Researcher: The target is a bacterial HTH hxlR-type domain-containing protein.

Target sequence: MPTDPPSDISDVSLPARHILAIIGDKWTTIVLYCLSIREHRRLNELQRHIPDISRKMLIQTLRKLERDGLLERTVYHQVPPKTEYRLTNDGRKLREAITWLCEWGAINRELIDRIMKARAT

Starting antibody Fv, numbered sequentially along each chain: VH: QVQLVQSGAEVKKPGASVKVSCKASGYNFTLYAINWMRQAPGQGLEWMGWISKQFNQTTYADKFQGRVTFTLDTSISTAYMELSRLRSDDTAVYYCARNINKGRVLGGLSIWGQGTLVTVSS VL: DVVMTQSPLSLPVTLGQPASISCRSSQSLVNYFGISMLHWYLQKPGQSPQLLIYEASNRASGVPDRFSGSGSGTDFTLKISRVEAEDVGVYYCMQTVGVKHTFGQGTKLEIK

The predicted pose of the binder on its target:
Amino acid sequence: MPTDPPSDISDVSLPARHILAIIGDKWTTIVLYCLSIREHRRLNELQRHIPDISRKMLIQTLRKLERDGLLERTVYHQVPPKTEYRLTNDGRKLREAITWLCEWGAINRELIDRIMKARAT
Amino acid sequence: QVQLVQSGAEVKKPGASVKVSCKASGYNFTLYAINWMRQAPGQGLEWMGWISKQFNQTTYADKFQGRVTFTLDTSISTAYMELSRLRSDDTAVYYCARNINKGRVLGGLSIWGQGTLVTVSS
Amino acid sequence: DVVMTQSPLSLPVTLGQPASISCRSSQSLVNYFGISMLHWYLQKPGQSPQLLIYEASNRASGVPDRFSGSGSGTDFTLKISRVEAEDVGVYYCMQTVGVKHTFGQGTKLEIK
């Protein structure tokens, strides 16, 4: 809890570790980046967009995001069965923050590469 | 609806400068990057660079570095491209275009202006 | 710079037949998140370019489903399942994997 509120009465005590734990998982960030609030996405479409993710890991990530209320899953009972995913409003809000961070990283790729190279040594 | 409307055709002499405007409407101007392209007569598309208010970042193609300047006037939702020290091989149609998704500077260009013919003749 | 090479540069097609256009990059177009940053445009005669496909395989709004994109990494293909008269024009691929973008040379599609 903050002990000395700012002059504009903003609360900046939100633990950064909580936000970083939510978005720090590589696959969470990538899957949120690829989902749409307007259009439903099928599992195979997401898999094609993210070729490096295993199908098992993609399903695990989608189920975690569903439990967190960041996406919704719709099952169409047809032959063959059809399952689709899309962002909730809360998922959209988080995706916007993640999108800004990802684009900033792409713009600053040389800095990011330099940091990662230094850490590998 | 969502559109980009560019300023009219220009005729310039070698050594002059030209400033092309690109007025946006129908969307939140500051949330999308603007790219600039040109197309010489009978030739393909050439990327000149992009500008983003959201990221406070401008990137120019190497070929135009030092001759081109992109600016924004957010109060009237207008982007500008100024090309200086014009040569006859700068004769082209100049296009502005907006990224498909807000919050992205790397992506497809979904909305294009109508183009501005700039003719440089000695 | 990332060099984008299209083939063929000229593509005469019989109306109603399929068409296929190739785009090859000098480097991988897969970004940090595993997404291929390759986009396709059509420029019809006398018009501004219009986006057909973004991120390799996603159709832009209003683009007919006879257009499809495929590929990953360095090799990409745009397919038109049945060419219509309105498909005439020059097709461009464009990469946006990094902050400096590159177009291919263009492929002119004509009805023969």

Modeller: Every structure and binding outcome here is predicted rather than measured.

Researcher: What does heavy-chain V105P do in CDR-H3?

Modeller: It is computed to be neutral, so valine stays. Valine rests against target I107 and makes a backbone hydrogen bond to target E103. Proline, which has no backbone NH, only packs against E103, and neighboring heavy-chain L106 loses its backbone bond there too. The contacts don't explain why these losses are tolerated.

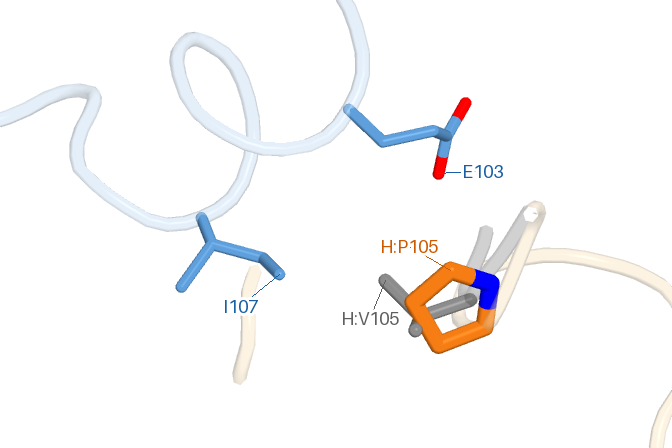
Heavy-chain V105P is shown with target E103 and I107, the old side chain in gray, the new in orange and target residues in blue. In every panel, a dashed line is a polar contact in that particular model; the description keeps to bonds found in a majority of the models.

Researcher: And light-chain V99F, in CDR-L3?

Modeller: That substitution is computed to be unfavorable and is dropped. Valine sits against target I107, whereas the mutant cannot be placed reliably. The ring may be too bulky for this spot.

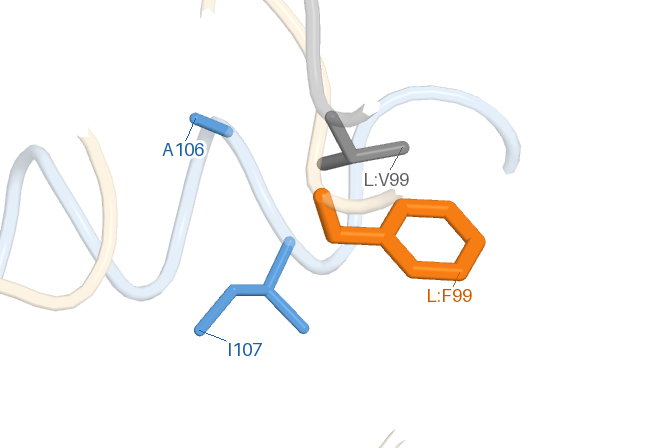
Light-chain V99F appears beside target A106 and I107.

Researcher: How does heavy-chain G103F fare in CDR-H3?

Modeller: It is computed to be favorable and becomes the best design so far. Glycine only grazes target T99 and E103, while phenylalanine lies against target E96 and W100, probably covering surface that glycine leaves bare. Elsewhere, heavy-chain K102 gains packing with target E96, light-chain Y32 meets target A106, and light-chain N58 hydrogen-bonds to target R38.

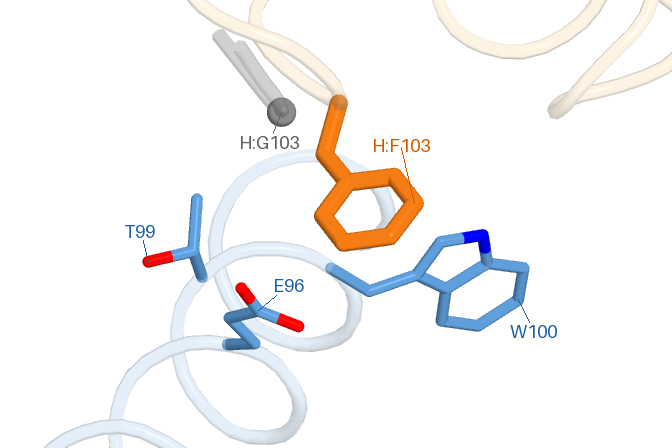
Heavy-chain G103F is drawn with target E96, T99 and W100.

Researcher: What about heavy-chain F55L+R104N with light-chain F33I?

Modeller: This mutant is computed to be strongly unfavorable and is set aside. Beforehand, heavy-chain F55 in CDR-H2 contacts target W100, E103, W104 and I107. Heavy-chain R104 in CDR-H3 hydrogen-bonds to target Y33 and forms a salt bridge with target E103. Light-chain F33 in CDR-L1 covers target T29, I30, Y33 and C102. The mutant has no dependable placement. Losing two rings and a charge plausibly hurts, but no single substitution can be blamed.

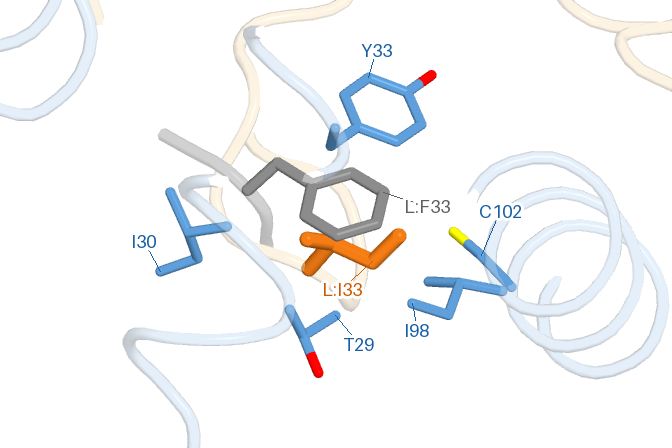
Light-chain F33I is shown among target T29, I30, Y33, I98 and C102.

Researcher: What happens with light-chain S57Y in CDR-L2?

Modeller: The computed effect is neutral, and serine remains. Serine brushes target R38 and H49. Tyrosine reaches target R48, but light-chain N58 loses its bond to target R38, perhaps offsetting the gain.

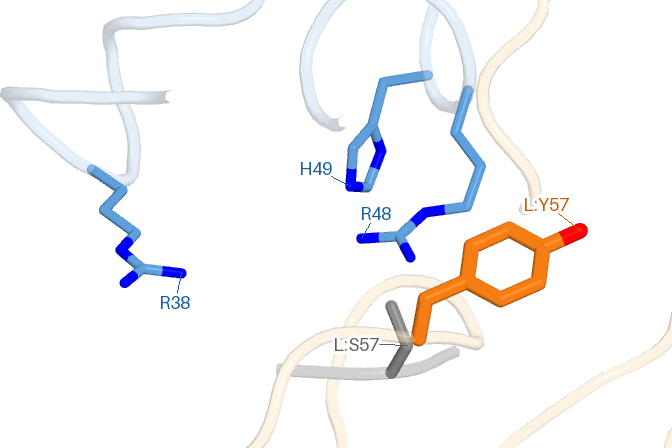
Light-chain S57Y appears with target R38, R48 and H49.

Researcher: And light-chain S57N?

Modeller: It too is computed to be neutral and is not kept. Unlike serine, asparagine hydrogen-bonds to the backbone of target R48. Light-chain E55 gains a bond to target H49, and light-chain N58 switches from target R38 to R41. This region seems to exchange contacts with little net effect.

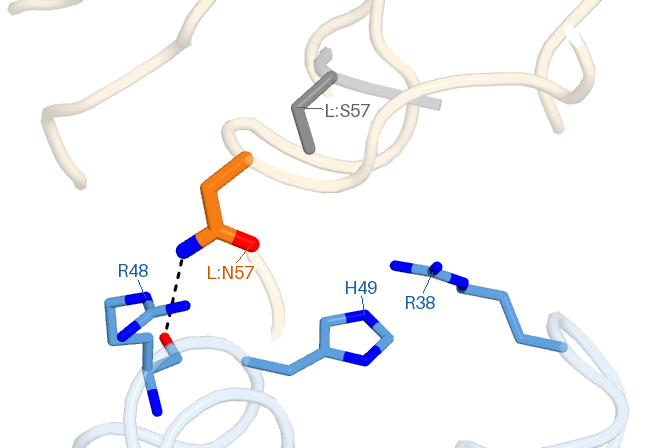
Light-chain S57N appears with target R38, R48 and H49.

Researcher: How about heavy-chain Q54R in CDR-H2?

Modeller: Little change is computed, so glutamine stays. Glutamine leans on target W100, which arginine hardly reaches. In heavy-chain CDR-H3, F103 leaves target W100 and meets target S36, while heavy-chain I100 and N101 gain contact with target I37. These changes may balance out.

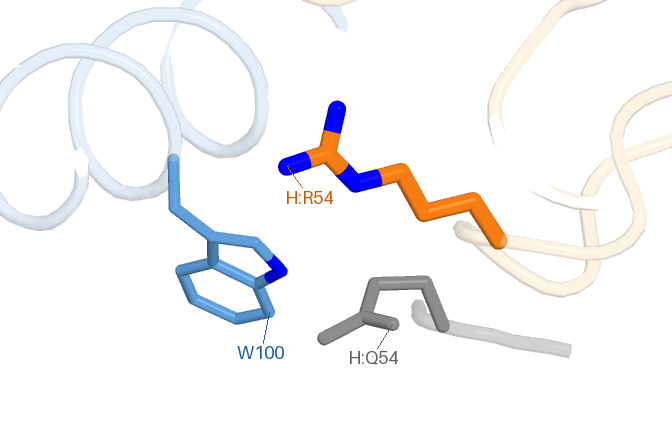
Heavy-chain Q54R is drawn beside target W100.

Researcher: What does light-chain N58E do in CDR-L2?

Modeller: It is computed to be neutral and is not carried forward. Asparagine's hydrogen bond to target R38 gives way to a salt bridge with target R41, plus hydrogen bonding and packing with target H49. The cost of stripping water from the charges may cancel the benefit.

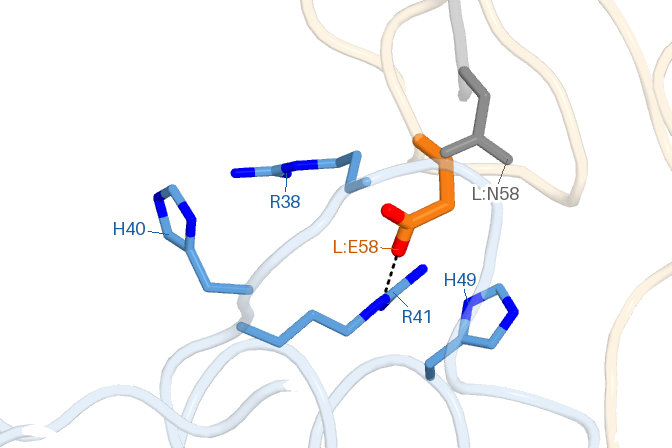
Light-chain N58E is shown with target R38, H40, R41 and H49.

Researcher: What about heavy-chain T58S+N101S with light-chain V99Q?

Modeller: Together they are computed to be favorable, and all three join the best design so far. Light-chain Q99 keeps valine's packing against target I107 and adds a hydrogen bond to its backbone. Heavy-chain position 58, in CDR-H2, has no lasting target contact either way. Heavy-chain S101, in CDR-H3, skims target S36 and I37, where asparagine has no stable contact. Elsewhere, heavy-chain F103 gains target T99, and light-chain E55 bonds to target H49. This mutant alone cannot apportion the credit.

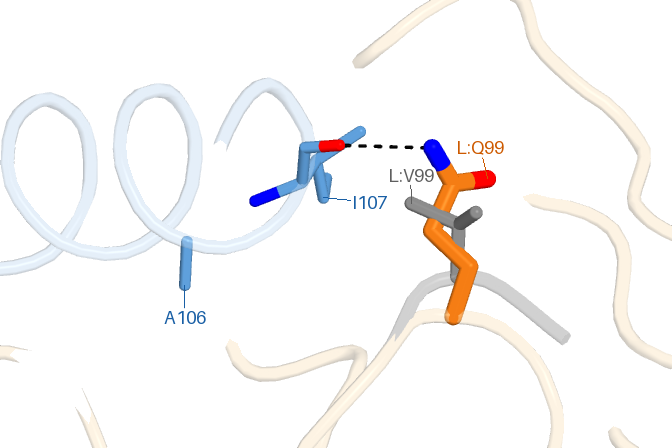
Light-chain V99Q appears beside target A106 and I107.

Researcher: And light-chain Q99A on that background?

Modeller: Alanine is computed to be unfavorable, so glutamine is retained. Packing against target I107 survives, but the hydrogen bond goes and the binder shifts, with light-chain I35 losing target C34 and H49. Given the phenylalanine result too, this position probably rewards a slim side chain that can bond to the target backbone.

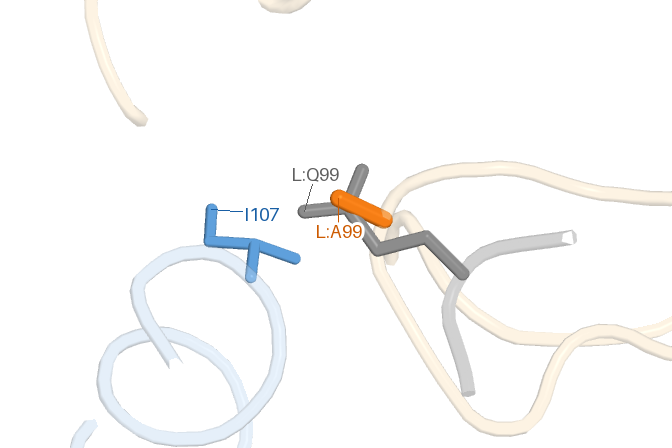
Light-chain Q99A is drawn with target I107.

Researcher: How does heavy-chain V105I fare with light-chain I35V+Y54K?

Modeller: The combination is computed to be strongly unfavorable and is discarded. Heavy-chain I105 preserves valine's contacts. In CDR-L1, light-chain V35 keeps target Y33 but trades target C34 and H49 for I37. Light-chain framework Y54 rests on target I37, which lysine scarcely touches. Light-chain E55 also loses its bond to target H49. Poorer hydrophobic coverage is a plausible cause, though no substitution is isolated.

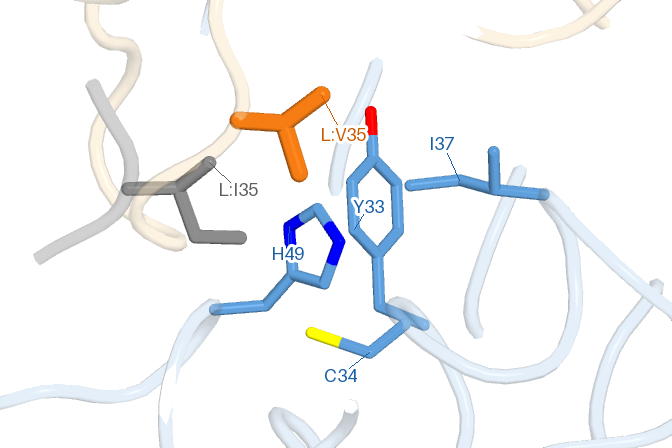
Light-chain I35V is shown with target Y33, C34, I37 and H49.

Researcher: And heavy-chain F55L+F103R+R104L?

Modeller: This mutant is computed to be unfavorable by a wide margin, and none of it is kept. Originally, both heavy-chain phenylalanines contact target W100, while heavy-chain R104 hydrogen-bonds to target Y33 and S36. The mutant's placement is too uncertain to assign contacts. Leucine cannot make arginine's side-chain bonds, and both rings are gone, so several losses may contribute.

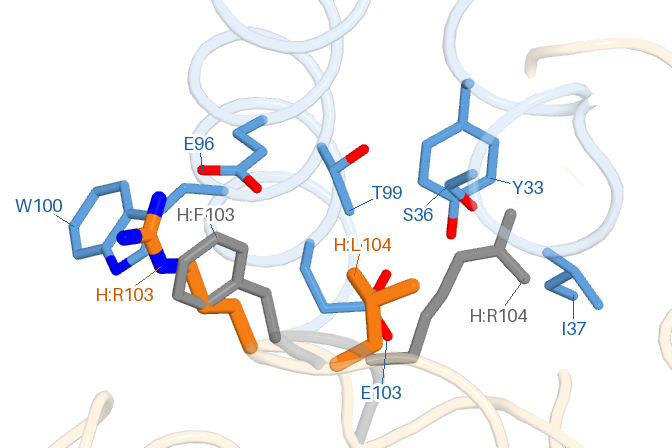
Heavy-chain F103R+R104L is overlaid on the earlier design's pose, with target Y33, S36, I37, E96, T99, W100 and E103.

Researcher: What does heavy-chain Q57W do in CDR-H2?

Modeller: It is computed to be unfavorable, leaving glutamine in place. Tryptophan packs against target I107, which glutamine only grazes, and heavy-chain Q54 gains contact with target W100. These added contacts don't explain the decline.

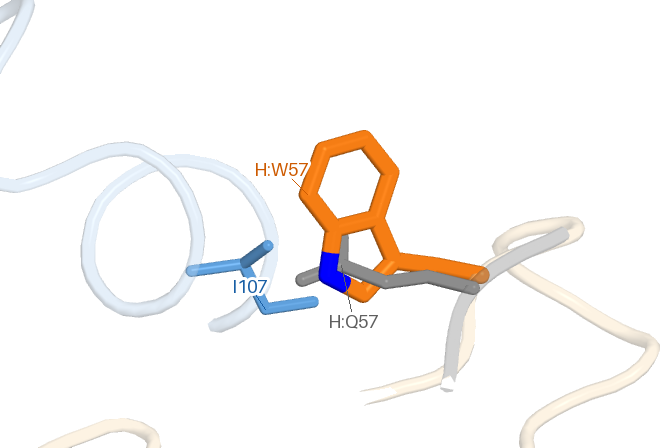
Heavy-chain Q57W appears beside target I107.

Researcher: How about heavy-chain F55M?

Modeller: Methionine is computed to be unfavorable, so phenylalanine stays. Contacts with target W100, E103 and I107 persist, but target W104 is lost. A flat ring probably fits this tryptophan-rich helix face better than a flexible chain does.

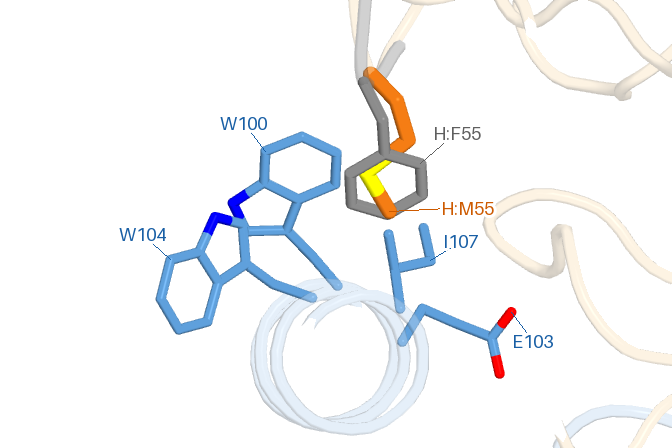
Heavy-chain F55M is drawn with target W100, E103, W104 and I107.

Researcher: And heavy-chain S101G in CDR-H3?

Modeller: That substitution is computed to be favorable and is kept. Serine lightly touches target S36 and I37, and glycine only I37, while heavy-chain K102 regains packing against target E96. With so little direct contact, glycine may help by letting the loop settle differently.

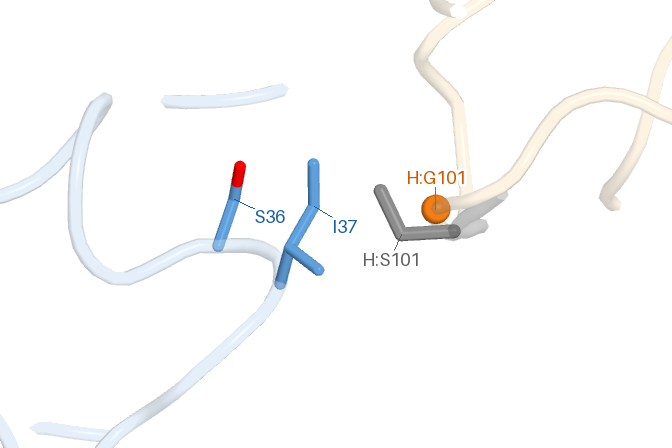
Heavy-chain S101G is shown beside target S36 and I37.

Researcher: Which design ranks highest overall?

Modeller: The one carrying heavy-chain T58S+N101G+G103F and light-chain V99Q, which is computed to be far more favorable than the start and has a confidently predicted interface.

Its sequence: VH: QVQLVQSGAEVKKPGASVKVSCKASGYNFTLYAINWMRQAPGQGLEWMGWISKQFNQSTYADKFQGRVTFTLDTSISTAYMELSRLRSDDTAVYYCARNIGKFRVLGGLSIWGQGTLVTVSS VL: DVVMTQSPLSLPVTLGQPASISCRSSQSLVNYFGISMLHWYLQKPGQSPQLLIYEASNRASGVPDRFSGSGSGTDFTLKISRVEAEDVGVYYCMQTVGQKHTFGQGTKLEIK

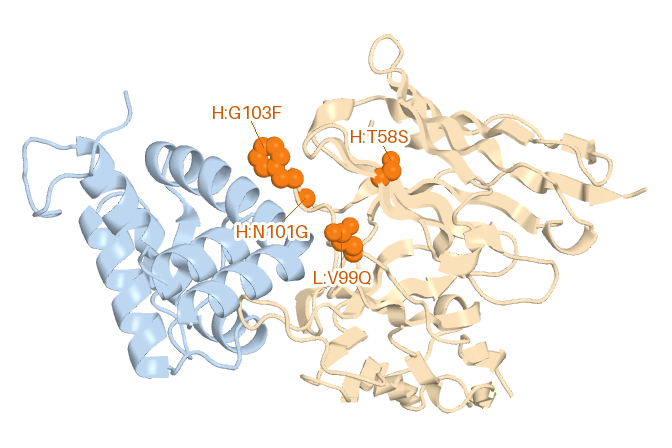
The whole final complex shows the target in pale blue and the binder in pale orange, with side chains that differ from the start as orange spheres.

Researcher: What does this target want from a binder?

Modeller: The predictions favor aromatic packing along the target helix from E96 to I107, with phenylalanine at heavy-chain 55 and 103, both against target W100. They also favor glutamine at light-chain 99, bonding to the backbone of target I107, and glycine at heavy-chain 101.

In the preferred model, positively charged heavy-chain K102 and R104 pair with target E96 and E103, while light-chain F33, I35 and Y54 cover the hydrophobic patch around target I30, Y33 and I37. None of those binder residues is varied alone, so their individual importance is inferred.

The predictions argue against phenylalanine or alanine at light-chain 99, methionine at heavy-chain 55, tryptophan at heavy-chain 57, and replacing several packing residues at once. Extra contacts from light-chain 57 or 58 bring no predicted gain in binding.